# A nanobody against a moss AIG2-like protein

This site poses a mixed chemical problem: a binder must cover nonpolar side chains while finding partners for the charges and exposed backbone around them. The target is a gamma-glutamylcyclotransferase AIG2-like domain-containing protein from Bryopsida, and the binder is a nanobody. All structures and binding changes here are computed predictions, not measurements.

Target sequence: MAEEADHLFVYGKLRPDAPDNTEPLGNTCGAKKAWLMGGRLYCFNKGGQDQAAVRLDEAGHAVAGYVVKAACSGTISALLQESESKEYSPKLYERDIVEVRTEKGEQVFTYVYHRPDVDISKPVPKGDWLQRSQR

Starting nanobody: QVQLVESGGGLVQAGGSLRLSCAASGFTISDYFMAWYRQAPGKEREWVAAIESINDPTRYADSVKGRFTISRDNAKNTVYLQMNSLKPEDTAVYYCNVYRPRGSGRYDDYWGQGTQVTVSA

Computed backbone of the complex, before any changes:
């Protein structure tokens, strides 16, 4: 039973390489570039700001992001709570455990925050939040 | 049964070109996310390029952008990697890969046996 994971997949402003991330995750012990296979990235608006959301079970699509590992001196619960306060509000997102593929070809079980009910009219090109203004 | 067979590797001088092929059987390539990876001796495997299903664009690692092109021929059920302006750093075994979603964020993962590319200075 894969009821727990030590990783969180981040794909919006909490990405380590996001230029607009003024409050990076502090409860981490490493990050790796990864793709969420069978997911598709969408943009929605919350309070006048664009937000990233993933829908799962979108065959043929992928979402670019990072798997971040919970800090050795911390817990996965602390990492998840931090991410919810900074981007993935439980009022808007559901959380599940999925498989992602790192750039090294590793399969990693990871928590993901996703929105099954997001408006599908605004997909993000290339599934990459940081490249959303390109094409 | 899913099978991926790479071919087209070889020895080439720096600045040269090669085209790799990945012949697929047991599934229809146009329905799936497919990728090329490479692994140099003593190094970890790394992603090179990906081609998505019909409606999404190709993707490339920064180290190969502008030099490599991934494409497919659906009639031959074959994915290609055109490699131009080759550098010694491109020396590796190149692997073809398919990710087949099973639902709920899960997938099956299949690899070919690889083809060697050697770029001499």
């Amino acid at each position: 039973m894969a009821e727990e994971a030590d990783h969180l997949f981040v794909y919006g402003k909490l990405r380590p390489d996001a230029p607009d991330n003024t409050e990076p995750l502090g409860n981490t012990c490493g990050a790796k570039k990864a793709w969420l296979m069978g997911g598709r990235l969408y943009c929605f608006n919350k309070g006048g700001q664009d937000q990233a959301a993933v829908r799962l079970d979108e065959a043929g699509h992928a979402v670019a992001g990072y798997v971040v590992k919970a800090a050795c001196s911390g817990t996965i619960s602390a990492l998840l709570q931090e991410s919810e306060s900074k981007e993935y509000s439980p009022k808007l997102y559901e959380r599940d455990i999925v498989e992602v593929r790192t750039e090294k070809g590793e399969q990693v079980f990871t928590y993901v925050y996703h929105r099954p009910d997001v408006d599908i009219s605004k997909p993000v090109p290339k599934g990459d939040w940081l490249q959303r203004s390109q094409r | 049964q899913v099978q991926l067979v790479e071919s087209g590797g070889g020895l080439v001088q720096a600045g040269g070109s090669l085209r790799l092929s990945c012949a697929a059987s047991g599934f229809t390539i146009s329905d799936y996310f497919m990728a090329w990876y490479r692994q140099a001796p003593g190094k970890e495997r790394e992603w090179v390029a990906a081609i998505e299903s019909i409606n999404d664009p190709t993707r490339y690692a920064d180290s190969v952008k502008g030099r490599f092109t991934i494409s497919r021929d659906n009639a031959k059920n074959t994915v290609y990697l055109q490699m131009n302006s080759l550098k010694p750093e491109d020396t590796a075994v190149y692997y073809c890969n398919v990710y087949r979603p099973r639902g709920s964020g899960r997938y099956d993962d299949y690899w070919g046996q690889g083809t060697q590319v050697t770029v001499s200075a």

Numbering is sequential along each chain and follows no antibody scheme. Each candidate mutates the template, meaning the best binder so far.

## The CDR loops across the site

Candidate 1, R to K at position 59 with R to H at position 106, is expected to bind more weakly than the template. Binder R59 hydrogen-bonds to the target backbone at A62 and K126, and binder R106 does so at I97. The mutant has no reliable pose. Shorter side chains may miss these partners, but neither mutation can be singled out.

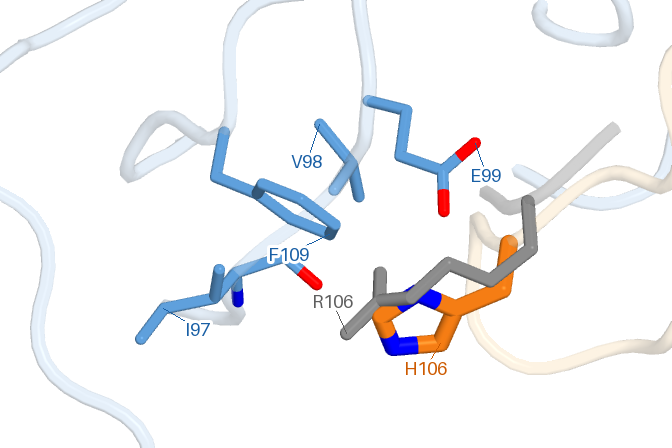
R to H at position 106 near target I97, E99 and F109, with the old side chain gray, the new one orange and target residues blue. Each close-up shows one of several predicted models, with close polar atoms joined by dashes; the description keeps to bonds found in a majority of the models.

With the template as the baseline, candidate 2, Y to R at position 32, lowers predicted affinity. This CDR1 tyrosine has no stable target contact and the mutant cannot be placed confidently, so contacts leave the loss unexplained.

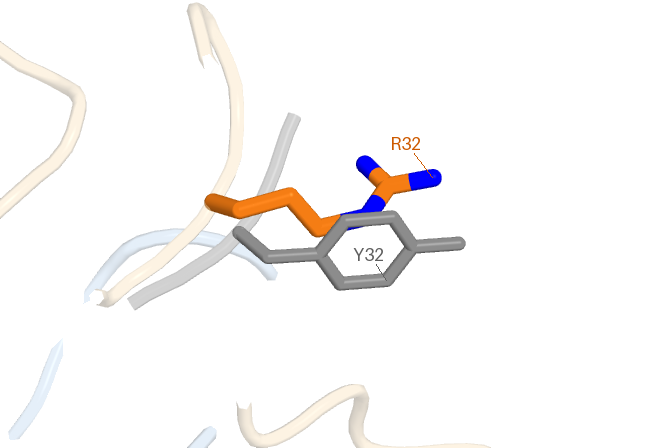
Y to R at position 32, with no target residue close enough to draw.

Candidate 3, Y to F at position 99 within CDR3, has a roughly neutral influence on modelled binding, and the template stays. Tyrosine lies against target M37 and R101 and hydrogen-bonds to the latter. Phenylalanine keeps only the M37 contact, suggesting that the ring matters more than the hydroxyl.

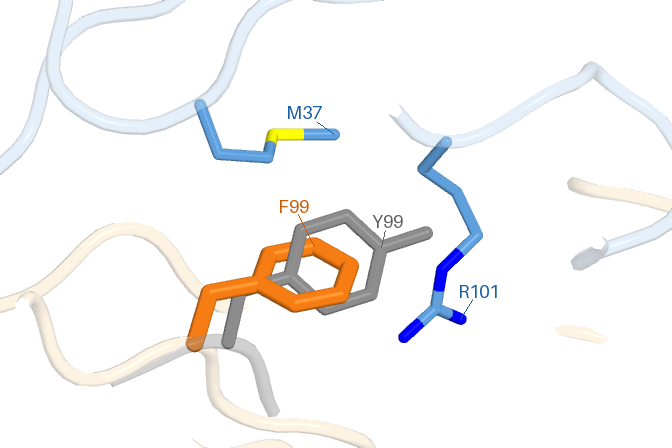
Y to F at position 99, beside target M37 and R101.

Candidate 4 pairs Y to F at position 99 with G to L at position 105 and is predicted to underperform the template. Binder G105 pairs backbone to backbone with target strand residue E99, whereas the mutant finds no dependable pose. Since phenylalanine alone is neutral, leucine is the likely cause, perhaps by crowding this close approach.

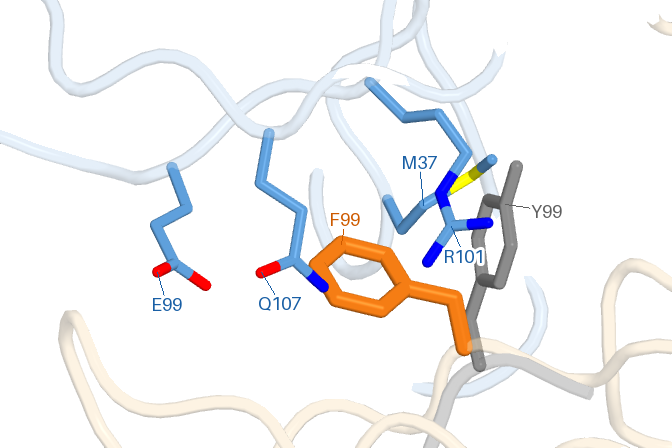
Y to F at position 99, with target M37, E99, R101 and Q107.

## Around the target loop from D57 to H61

For candidate 5, E to D at position 52 with I to G at position 54, the computed effect on binding is favorable, and it becomes the template. Either acid only grazes target G60, H61 and A62, and neither residue at 54 holds a steady contact. The contacts do not explain the gain or assign it to either CDR2 mutation.

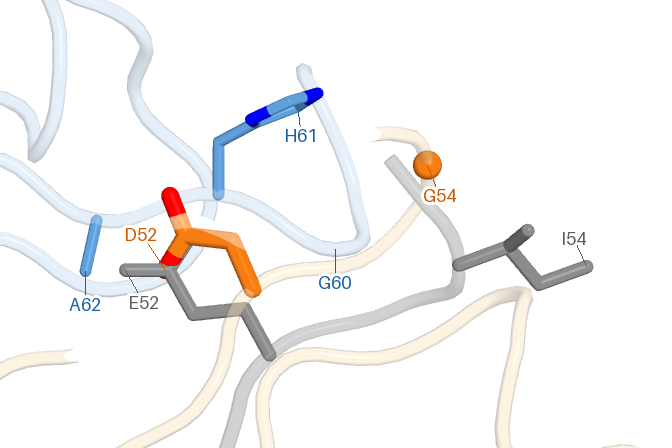
E to D at position 52 and I to G at position 54, near target G60, H61 and A62.

Applied to the template, candidate 6, Y to R at position 32 with S to A at position 53, favors predicted binding, and both mutations carry forward. Alanine keeps the backbone pairing with target G60 and trades serine's side-chain hydrogen bond for packing there. Binder position 32 only brushes G60, before and after. Elsewhere, binder Y107 gains packing with target R101, while binder W47 and P101 lose theirs with target E103 and A59, respectively. Arginine alone fares worse in candidate 2, which hints at alanine, but the templates differ.

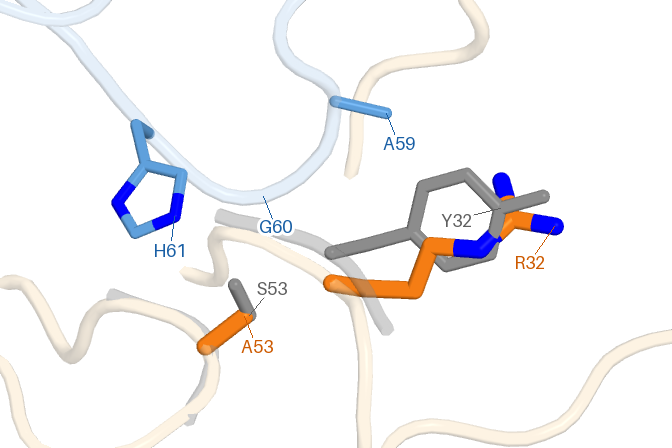
S to A at position 53 and Y to R at position 32, with target A59, G60 and H61.

Candidate 7, G to R at position 103, is expected to show weaker binding than the template. Both residues merely skim target D57, so contacts offer no explanation. CDR3 may need glycine's flexibility here.

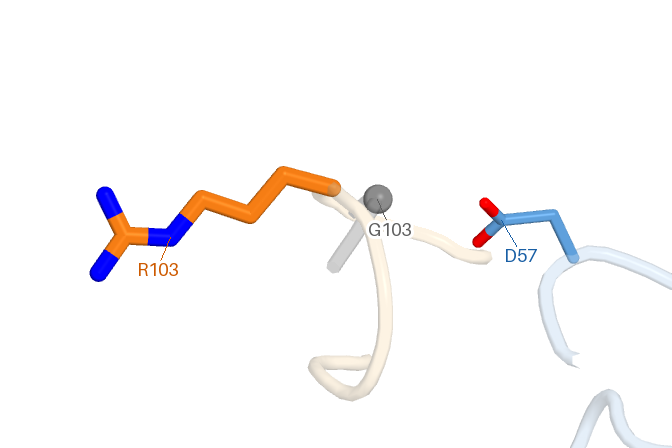
G to R at position 103, near target D57.

Against the same baseline, candidate 8, D to G at position 56 with P to R at position 57, sharply lowers predicted affinity. Binder D56 has no lasting contact, while binder P57 rests against target K126. The mutant's placement is uncertain. It may loosen CDR2 or bring an unwelcome positive charge beside that lysine.

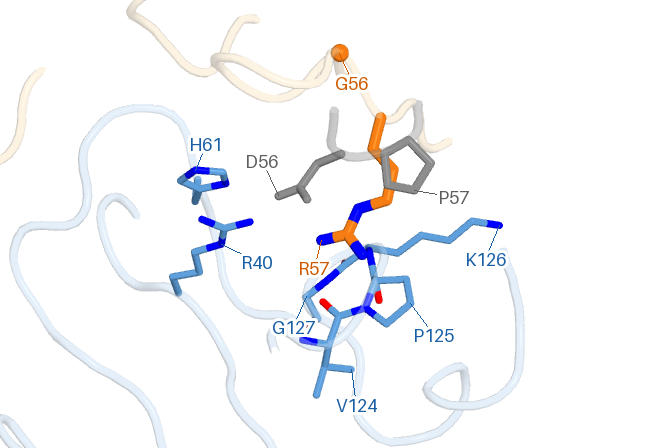
P to R at position 57 and D to G at position 56, overlaid on the template's pose near target H61, P125 and K126.

Candidate 9, D to E at position 52 with R to M at position 59, both within CDR2, leaves modelled binding about level and is not kept. Glutamate reaches target H61 to pack and hydrogen-bond, and binder P101 regains target A59. Methionine still touches target K126 but loses arginine's hydrogen bonds to the A62 and K126 backbone. The gains and losses may cancel.

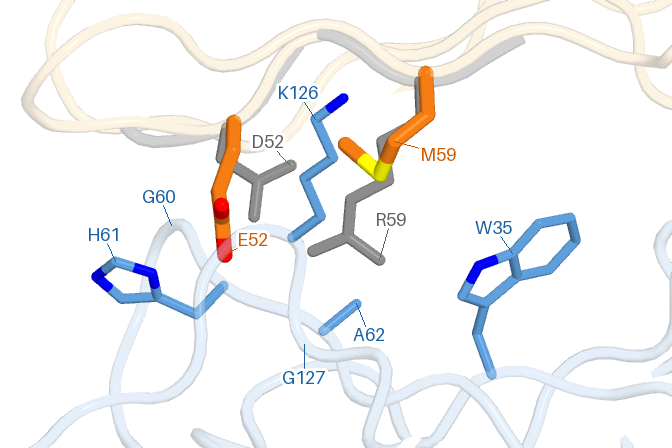
R to M at position 59 and D to E at position 52, with target H61, A62 and K126.

## Target M37 and the neighboring charged strand

Candidate 10 combines D to F at position 52 with Y to R at position 99, and its predicted standing is far below the template. In this template, binder Y99 lies against target M37 and G38 and hydrogen-bonds to the backbone of G38, G60 and H61. No trustworthy mutant pose emerges. Burying a charge there could be costly, as could a bulky ring where binder D52 only skirts the target.

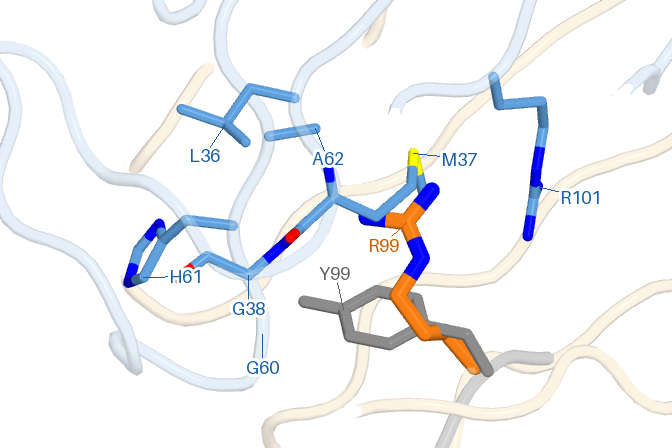
Y to R at position 99, overlaid on the template's pose near target M37, G38 and R101.

For candidate 11, R to G at position 32 with D to S at position 109, the computed effect on binding is strongly unfavorable. Binder R32 hardly meets target G60, but binder D109 forms a salt bridge with target R101. Losing that charge pair is a plausible cause, though the mutations come together and the mutant has no settled pose.

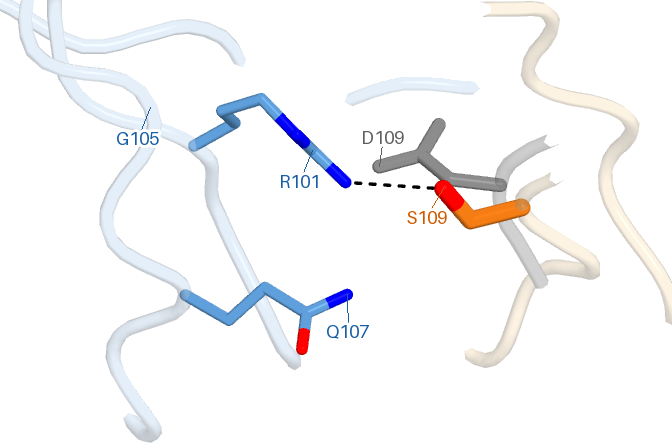
D to S at position 109, with target R101, G105 and Q107.

Applied to the template, candidate 12, R to H at position 106, disfavors predicted binding. Histidine still packs against target E99 and F109, and adds a hydrogen bond to E99. However, the salt bridge to target E3 and the bond to the I97 backbone disappear, as does binder Y107's backbone bond to target E99. Arginine's reach and charge seem to matter.

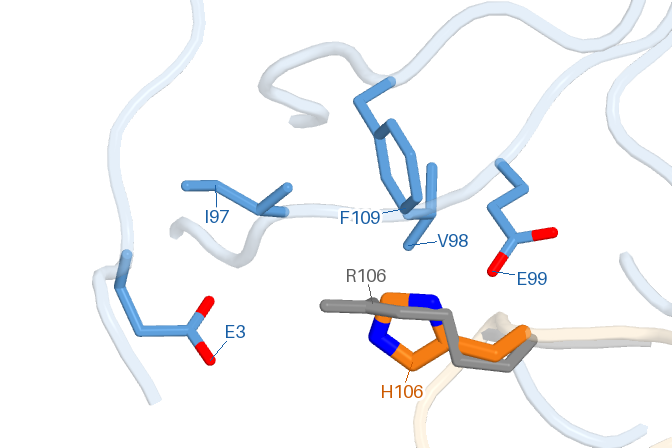
R to H at position 106, with target E3, I97, E99 and F109.

Candidate 13, Y to F at position 99, is expected to bind more strongly than the template and replaces it. The ring keeps target M37 and G38, gives up tyrosine's hydrogen bonds and adds packing with target A59. Binder F33 gains a backbone pairing with A59, and binder P101 settles against target D57 and A59, although binder Y107 leaves target R101. Removing the hydroxyl may let the target loop fit closer. The same mutation is neutral in candidate 3, where tyrosine has different partners, so its value appears to depend on the intervening mutations.

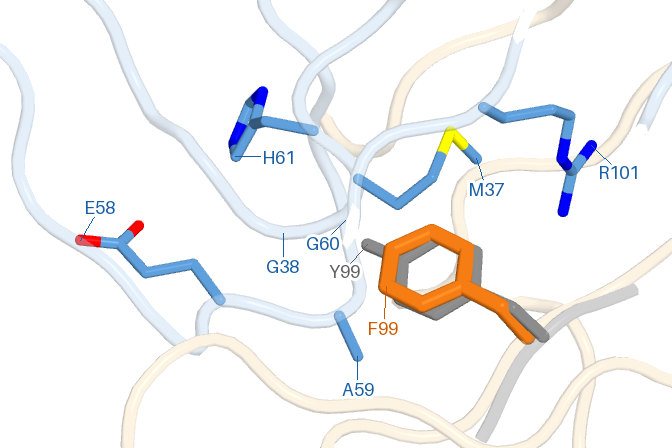
Y to F at position 99, among target M37, G38, A59, G60 and H61.

With the new template as the baseline, candidate 14, S to H at position 104, keeps predicted affinity about the same and is not adopted. Both residues hydrogen-bond to target D57 through their backbone, which probably explains the tolerance.

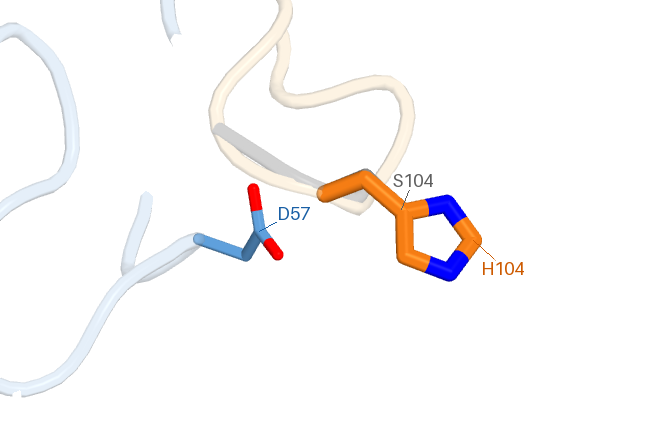
S to H at position 104, beside target D57.

Candidate 15, F to L at position 99 within CDR3, strongly disfavors modelled binding. Phenylalanine contacts target M37, G38 and A59, while the leucine mutant cannot be positioned reliably. Hydrophobicity alone seems insufficient without the broad, flat ring.

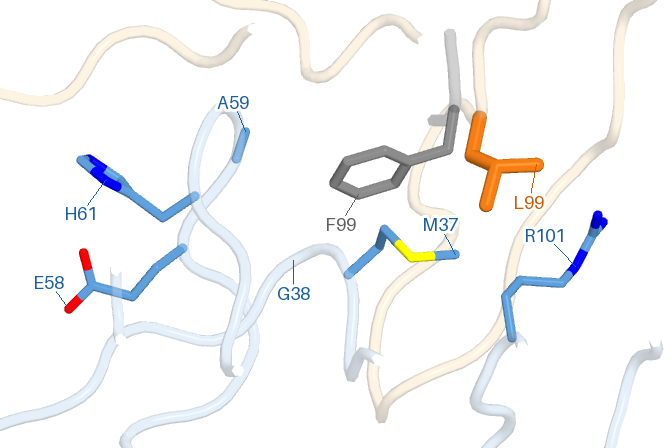
F to L at position 99, with target M37, G38 and A59.

Candidate 16, F to M at position 99 with G to A at position 103, is predicted to underperform the template by a wide margin. Methionine touches target M37 and R101 but abandons G38 and A59, and alanine loses glycine's faint contact with target D57. Binder F33 loses its bond to target A59 and its packing with H61, and binder Y37 loses its bond to target R101. New contacts from binder W47 and Y107 apparently do not compensate. Both positions are sensitive in earlier candidates, so either mutation may contribute.

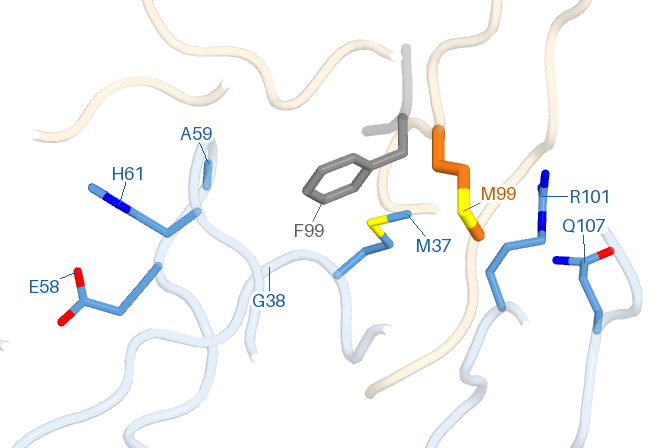
F to M at position 99, with target M37, G38, A59 and R101.

For candidate 17, D to V at position 52 with D to N at position 109, the computed effect on binding is strongly unfavorable. Binder D52 now hydrogen-bonds to target H61, and binder D109 pairs with target R101. Valine cannot make that hydrogen bond and asparagine lacks the charge, but without a credible pose either explanation remains an inference.

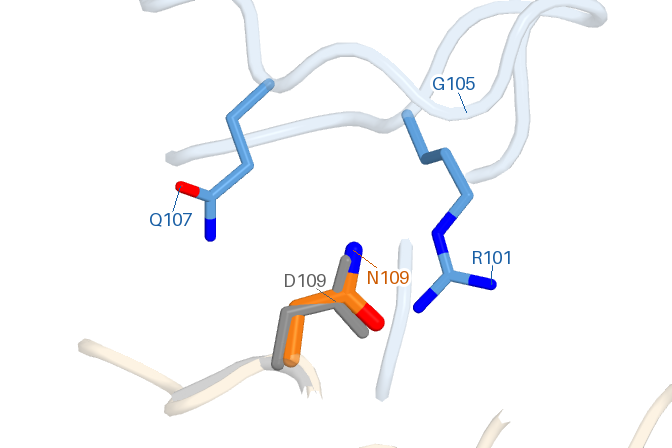
D to N at position 109, overlaid on the template's pose near target R101, G105 and Q107.

## The whole interface

The best design is candidate 13, with a confidently modelled interface and far better predicted binding than the start. Its mutations leave R32, D52, A53, G54 and F99 in the binder.

Final nanobody: QVQLVESGGGLVQAGGSLRLSCAASGFTISDRFMAWYRQAPGKEREWVAAIDAGNDPTRYADSVKGRFTISRDNAKNTVYLQMNSLKPEDTAVYYCNVFRPRGSGRYDDYWGQGTQVTVSA

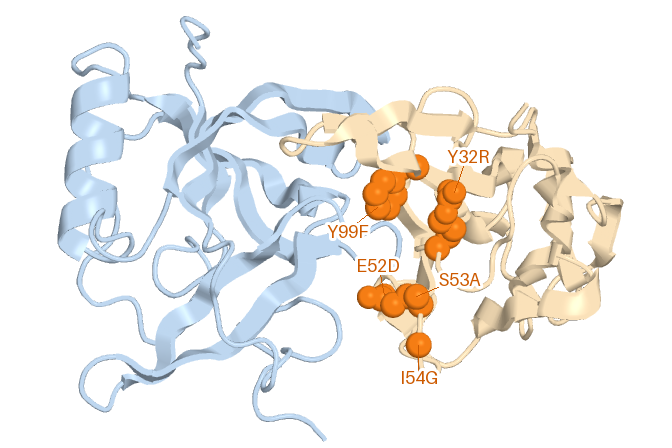
The final complex, with the target pale blue, the binder pale orange and side chains that differ from the start as orange spheres.

The predictions favor an aromatic center, with binder F33, F99 and Y107 gathered around target M37. Position 99 does best with phenylalanine once the CDR1 and CDR2 mutations are present. Around this center, they favor complementary charges: binder D109 facing target R101, and binder R106 reaching target E3. Binder R102 and E44 also form salt bridges, with target E99 and K104 respectively, though neither position is varied.

Where backbones meet, the favored designs carry small residues, with binder A53 against target G60 and binder G105 against target E99. They also keep glycine at binder position 103 and an acid at 52, while 104 accepts serine or histidine. The predictions argue against removing the ring at binder position 99, shortening R106 or enlarging the CDR3 glycines. On the weaker evidence of paired mutations, they also discourage neutralizing binder D109, making position 52 hydrophobic, or replacing D56 and P57.